# Reading the interface between a minibinder and a putative zinc ribbon protein

The surface this binder covers is a mix of helices and loops on a putative zinc ribbon domain-containing protein, of which the sequence here may be one domain. It combines a stretch near the N-terminus with a later region bearing phenylalanines, leucines and several polar side chains.

Target sequence: MKQNKNCQSCGMPFSKDAEGGGTEKNGTKSVLYCSHCYQNGAFTFPNMTMIEMKEKVKGKLIEFGIPKVFTGLFTRNIHKLERWNTPN

The starting minibinder, 92 residues long: MSKKLKKQLKKLAKKFSPSDQKILIKIAKAAVRHGFSDESTMGLLGLVAHGIRRGATAERTARAYAKMIDSAKFEPGPDSEAIAEILKEALQ

Co-folded model of the target and the binder:
């Protein structure tokens, strides 16, 4: 499976993940999800909705210094990430 | 660039300096090359124009946002990387 450039749950670049990815049940690195989102074959926040993730990311952008009215630019494609686009 | 996007950019940048206008044009062209819609391109142009209206230049604003995105420990989705790349490309 191809390595994604970004976590398919939260959008964080894998290059910024010190662990290089989350872990599957068998201990191997996830190619889909970062270490903050995915551990031991399961999501860290399994009940989080796409809307809640979007709001979390917008909050981080504001703390980061992006004006509130432009946070939508950065978050418009979160719904396309594999976690939110694939039913479980 | 679409005719509609060119008109919107011209209106946005009408009273900015020629050097700021040049950078905004470069940003718009780079955004289109990266597959941004007209709406998303205008959003990015608006972000940089916001910095210009607050007393910076387009170059300083674009450089500051690119550095912020690159240094962030958490970034939102693939668009953050694309936005940083667009801003850097425009500053070449």

All structures and binding effects here are computed rather than measured, so they may be mistaken. Each round makes one mutation in the binder and compares it with the reference, meaning the best design so far.

## 1. Phe74→His

The predicted effect of Phe74→His on binding is essentially nil. The binder's loop phenylalanine rests against target Val57 and Lys60, whereas histidine only grazes target Met12, His36 and Phe64. Binder Glu81 gains a hydrogen bond to target Ser15, which may offset the lost packing. The starting design stays the reference.

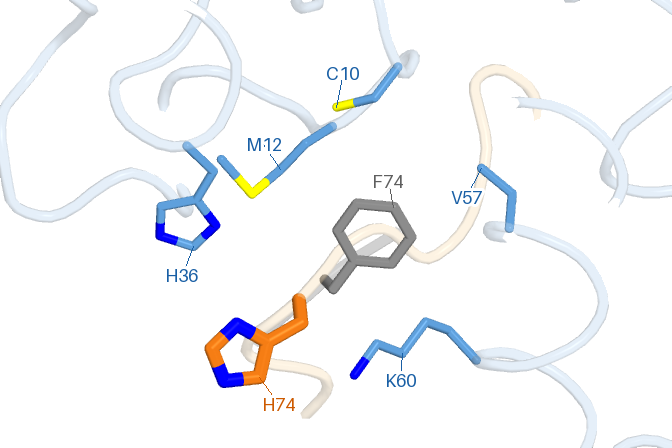
Phe74→His, with the old side chain in gray, the new one in orange, and target residues including Met12, His36, Val57 and Lys60 in blue. Each close-up shows one of several predicted models, with close polar atoms joined by dashes; a bond that most other predictions lack is treated as absent in the text.

## 2. Leu47→Asn

With Leu47→Asn, predicted affinity is lower than the reference's. This helix 3 leucine sits against target Pro67, Phe70 and Phe74. The variant cannot be placed reliably, but a polar amide is probably a poor match for such a greasy patch. Leucine stays.

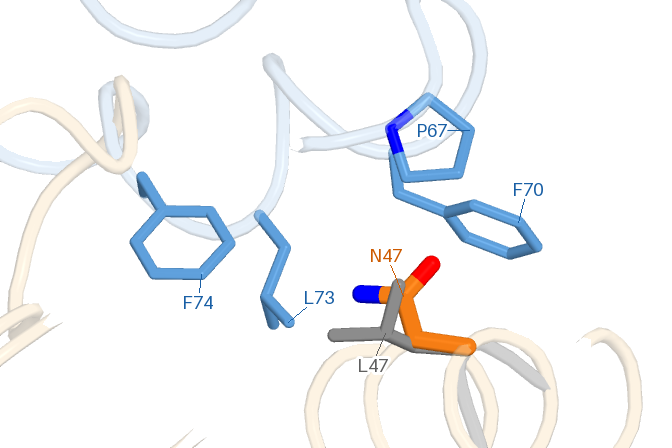
Leu47→Asn, overlaid on the earlier design's pose, with target Pro67, Phe70, Leu73 and Phe74.

## 3. Glu81→Ser

The computed verdict on Glu81→Ser is roughly unchanged binding. The helix 5 glutamate leans on target Pro13, which the shorter serine hardly reaches. That contact seems to contribute little here, and the mutation is not kept.

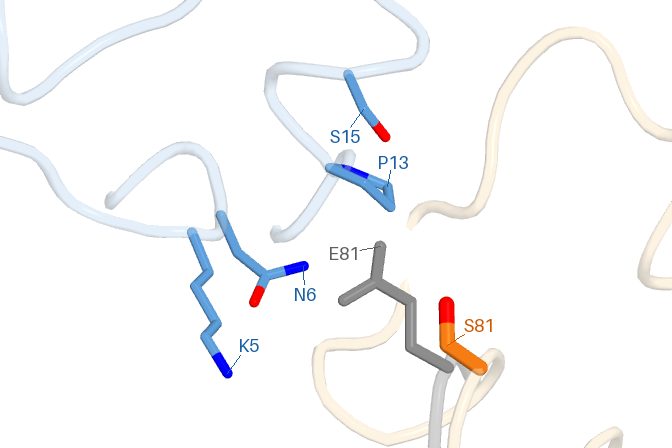
Glu81→Ser beside target Lys5, Asn6, Pro13 and Ser15.

## 4. Glu75→Ser

What Glu75→Ser does to predicted binding is improve it greatly. The loop glutamate lies against target Pro13 and Lys16, forming a salt bridge with the lysine. Serine instead nestles against target Cys10 and Met12 and hydrogen-bonds to their backbone, while binder Glu81 gains a hydrogen bond to target Ser15.

A small hydroxyl side chain can approach the main chain closely, which is plausibly worth more here than the salt bridge. This variant becomes the reference.

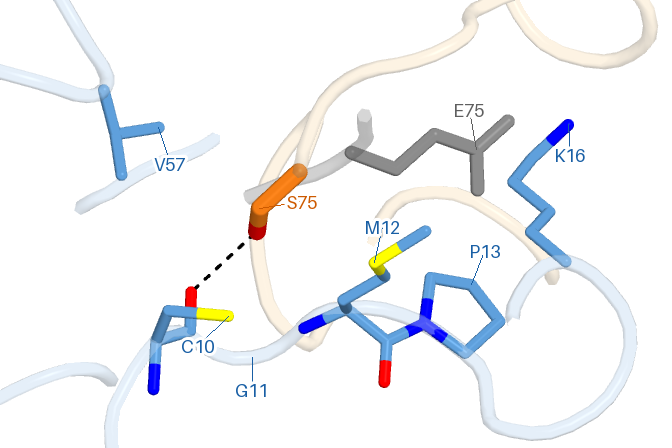
Glu75→Ser with target Cys10, Gly11, Met12, Pro13 and Lys16.

## 5. Phe74→His

Tried with Ser75 in place, Phe74→His has lower modelled affinity than the reference. The binder's phenylalanine now contacts target Lys60, Leu61 and Phe64, and histidine keeps only Lys60. New packing of binder Phe36 on target Arg76 and binder Ala72 on target Phe64 apparently cannot compensate.

The same mutation is neutral in round 1, so the ring probably has more to lose in its current surroundings. Phenylalanine stays.

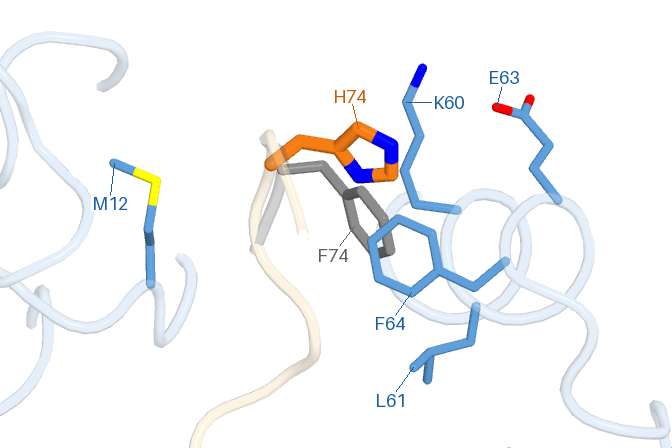
Phe74→His with target Met12, Lys60, Leu61 and Phe64.

## 6. Ile83→Val

The verdict on Ile83→Val is reduced predicted binding. From helix 5, isoleucine spans target Leu73 and Phe74, while valine, one carbon smaller, reaches only the phenylalanine. The extra hydrophobic reach appears useful, and isoleucine is retained.

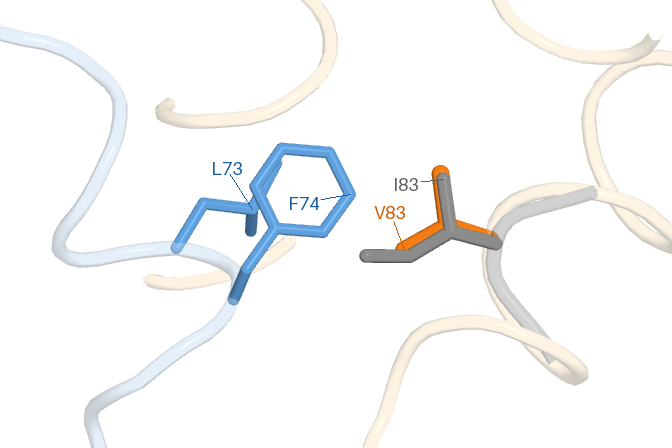
Ile83→Val next to target Leu73 and Phe74.

## 7. Ser71→Trp

Ser71→Trp is expected to reduce binding sharply. Either side chain at this helix 4 position only brushes target Lys16, so the local contact does not explain the drop.

Elsewhere, binder Ile69 loses target Phe74, and the binder's own Phe74 leaves target Leu61 and Phe64 for Met12. Although binder Ala72 and Ser75 gain some packing, the bulky indole may be displacing the neighboring loop. Serine stays.

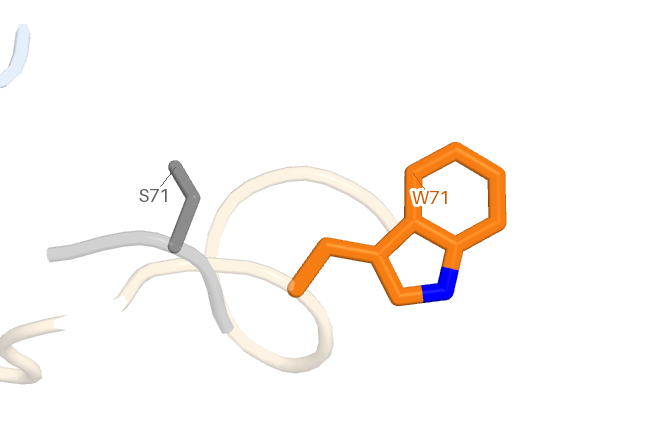
Ser71→Trp, with no target residue close enough to be drawn.

## 8. Ser75→Pro

For Ser75→Pro, computed affinity is far lower than the reference's. Proline has no hydroxyl or backbone NH to donate, and it gives up the hydrogen bonds to target Cys10 and Met12, settling against target Pro13 and Lys16.

Among other shifts, binder Ile69 loses its backbone hydrogen bond to target Lys16, and binder Phe74 leaves target Leu61 and Phe64. Together with round 4, this suggests that serine's bonds help position the loop. Ser75 is kept.

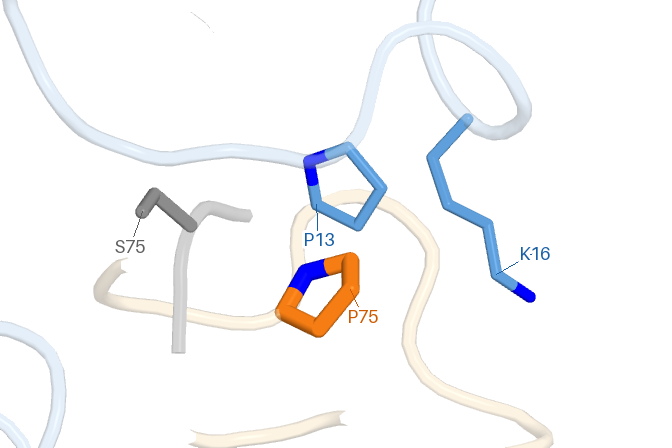
Ser75→Pro, with the old binder overlaid on the new pose, near target Pro13 and Lys16.

## 9. Pro76→Met

The verdict on Pro76→Met is much improved predicted binding. In the reference, this loop proline only skims target Pro13, Lys16, Val57, Leu61 and Phe74. Methionine packs among target Leu61, Phe64, Ile66 and Phe74, so its long, flexible side chain seems to fill a hydrophobic hollow that proline leaves open.

Binder Ala72 also picks up target Phe64, while binder Phe74 gives up target Leu61. The new reference carries Ser75 and Met76.

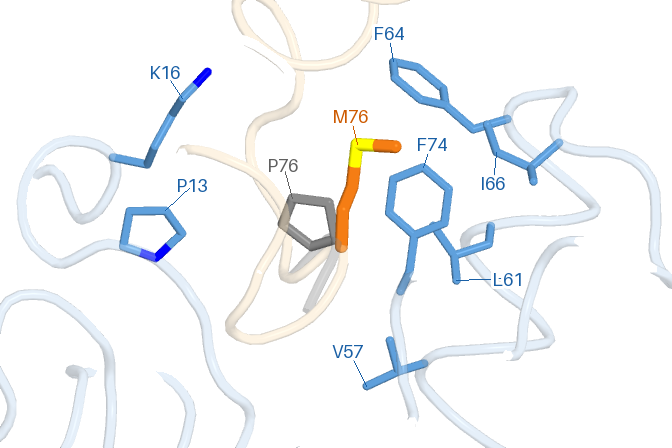
Pro76→Met among target residues including Leu61, Phe64, Ile66 and Phe74.

## 10. Glu39→Lys

Glu39→Lys does essentially nothing to modelled binding. Neither residue at this helix 3 position holds a lasting contact with the target, which probably explains why even a charge reversal is tolerated. The reference is unchanged.

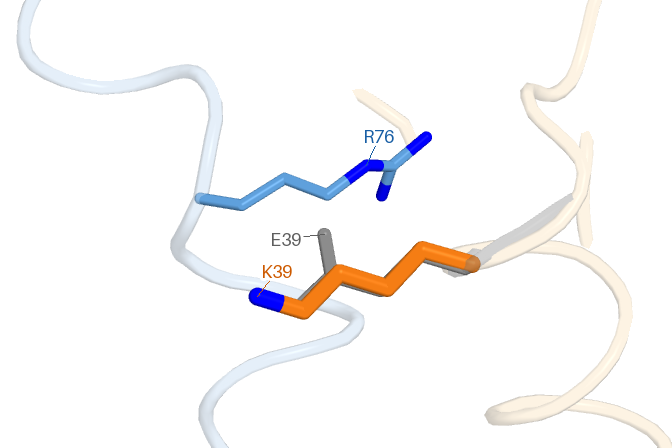
Glu39→Lys with target Arg76.

## 11. Pro78→Ala

Pro78→Ala gives lower predicted affinity than the reference. The loop proline fits against target Gly11, Asn77 and Ile78, and alanine retains only Asn77. The hydrogen bond from binder Glu81 to target Ser15 also disappears. Proline, which is kept, likely supplies both contact surface and backbone rigidity.

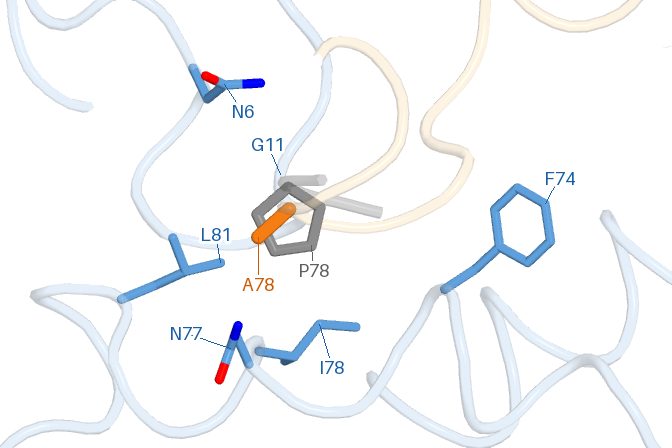
Pro78→Ala near target Gly11, Asn77 and Ile78.

## 12. Asp79→His

For Asp79→His, the computed verdict is reduced binding. Both helix 5 residues touch and hydrogen-bond to target Asn77, and the variant adds a contact between binder Glu39 and target Arg76. The contacts therefore do not explain the loss, though removing a negative charge near that arginine might. Aspartate stays.

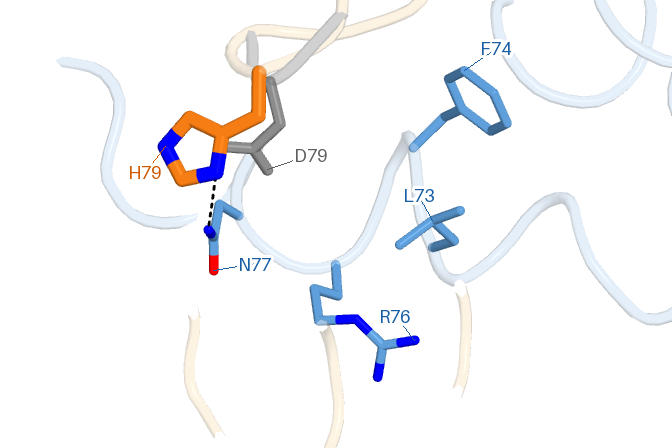
Asp79→His with target Leu73, Phe74, Arg76 and Asn77.

## 13. Phe36→Met

Phe36→Met leaves predicted binding about where it is. This loop phenylalanine makes only glancing contact with target Leu73, and methionine finds no consistent partner. The position looks peripheral, and the reference stands.

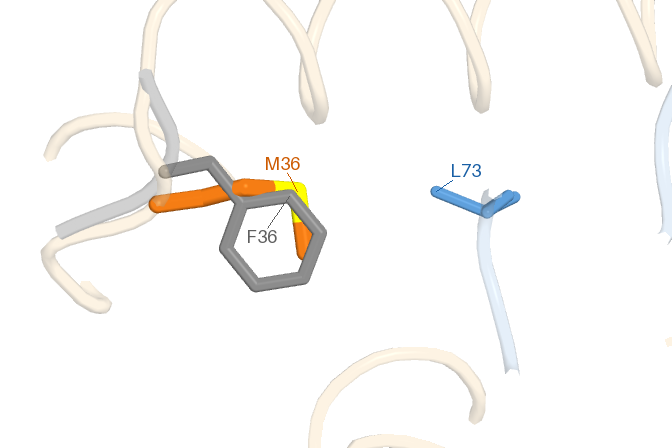
Phe36→Met near target Leu73.

## 14. Met76→Tyr

With Met76→Tyr, expected affinity falls below the reference's. Tyrosine keeps target Leu61 but loses target Phe64, Ile66 and Phe74. Binder Ile69 and Ala72 lose their backbone hydrogen bonds to target Lys16, and the alanine also leaves target Phe64, although binder Leu47 gains target Ile66.

A rigid ring with a polar tip probably cannot follow the hollow as methionine does. Met76 remains.

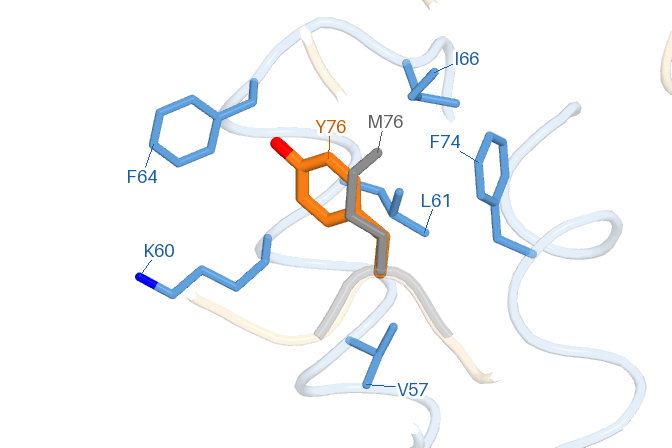
Met76→Tyr with target Leu61, Phe64, Ile66 and Phe74.

## 15. Phe74→Tyr

The verdict on Phe74→Tyr is weaker modelled binding. Both rings contact target Lys60 and Phe64, but binder Ala72 loses its packing against that phenylalanine. The added hydroxyl may nudge the loop or be costly to remove from water. The mutation is dropped.

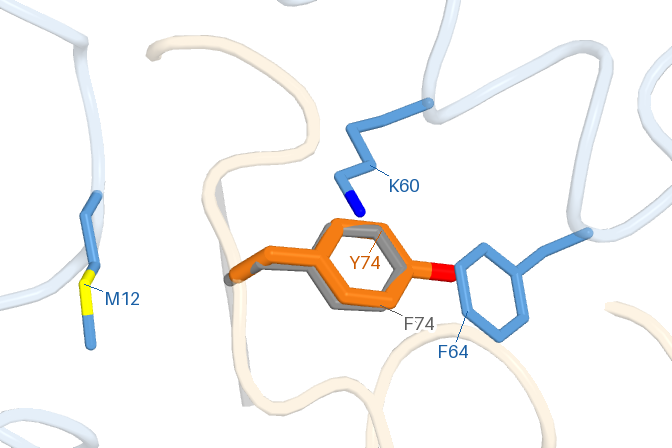
Phe74→Tyr beside target Met12, Lys60 and Phe64.

## 16. Pro78→Phe

Pro78→Phe is predicted to reduce binding by a large margin. Phenylalanine keeps target Asn77 but trades target Gly11 and Ile78 for Asn6 and Leu81. Since both a smaller and a larger replacement fall short, proline's compact shape and constrained backbone seem to be what counts, and it stays.

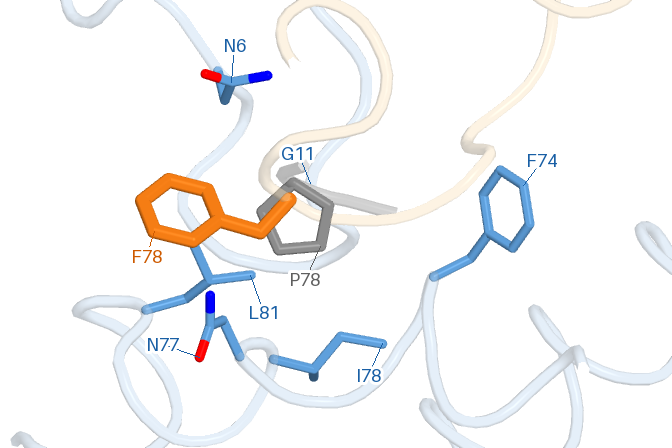
Pro78→Phe with target Asn6, Gly11, Asn77, Ile78 and Leu81.

## 17. Phe74→Ile

Phe74→Ile has lower computed affinity than the reference. Isoleucine still touches target Lys60 but misses target Phe64. Taken with histidine and tyrosine, this suggests that the current loop prefers a side chain that is both aromatic and nonpolar. Phenylalanine is retained.

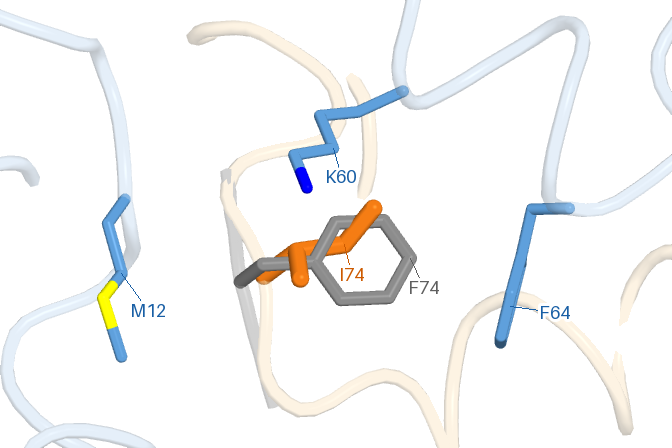
Phe74→Ile beside target Met12, Lys60 and Phe64.

## 18. Asp79→Phe

The predicted verdict on Asp79→Phe is greatly reduced binding. The ring lies against target Arg76 and Asn77 but cannot reproduce aspartate's hydrogen bond to the asparagine. Histidine keeps that bond and suffers less, so both charge and hydrogen bonding may matter. Aspartate stays.

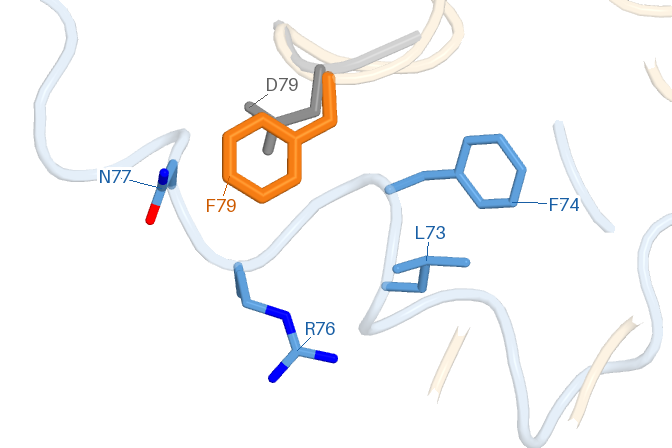
Asp79→Phe with target Leu73, Phe74, Arg76 and Asn77.

## 19. Tyr65→Arg

What Tyr65→Arg does to modelled binding is reduce it severely. The helix 4 tyrosine rests on target Ile66, and the variant yields no trustworthy pose to compare. Putting a flexible, charged side chain against that hydrophobic residue is a plausible cause. Tyrosine is kept.

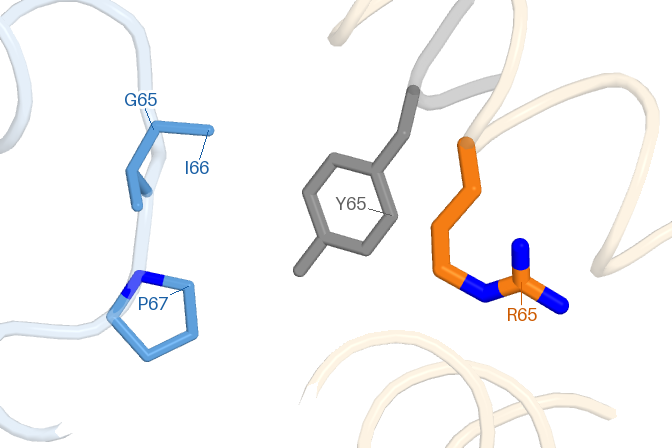
Tyr65→Arg near target Gly65, Ile66 and Pro67.

## The resulting design

The best design is the one from round 9, carrying Glu75→Ser and Pro76→Met. It is predicted to bind far better than the start, with a confidently modelled interface.

Final sequence: MSKKLKKQLKKLAKKFSPSDQKILIKIAKAAVRHGFSDESTMGLLGLVAHGIRRGATAERTARAYAKMIDSAKFSMGPDSEAIAEILKEALQ

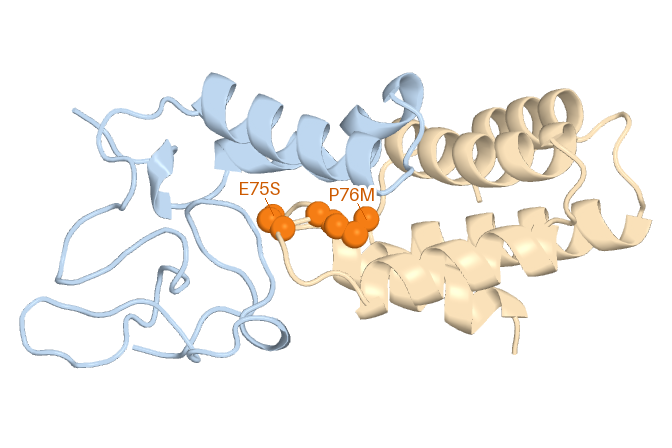
The whole final complex, with the target in pale blue, the binder in pale orange and the side chains that differ from the start as orange spheres.

## What this target wants from a binder

The predictions favor a closely fitted binder loop, with phenylalanine at 74 against target Lys60 and Phe64, and a small hydrogen-bonding serine at 75 for the backbone of target Cys10 and Met12. Binder position 76 does best with flexible, hydrophobic methionine among target Leu61, Phe64, Ile66 and Phe74, and position 78 with compact proline.

Around that loop, they favor keeping binder Leu47, Tyr65 and Ile83 on the target's hydrophobic surface, and binder Asp79 bonded to target Asn77. The final model also retains backbone hydrogen bonds from binder Ile69, Asp70 and Ala72 to target Lys16. Binder positions 36, 39 and 81 look more forgiving, though each is tested with only one substitution.

In the binder, the predictions argue against a polar amide at 47, a positive charge at 65, bulky rings at 71, 76, 78 or 79, proline at 75, and trimming the side chains at 78 or 83.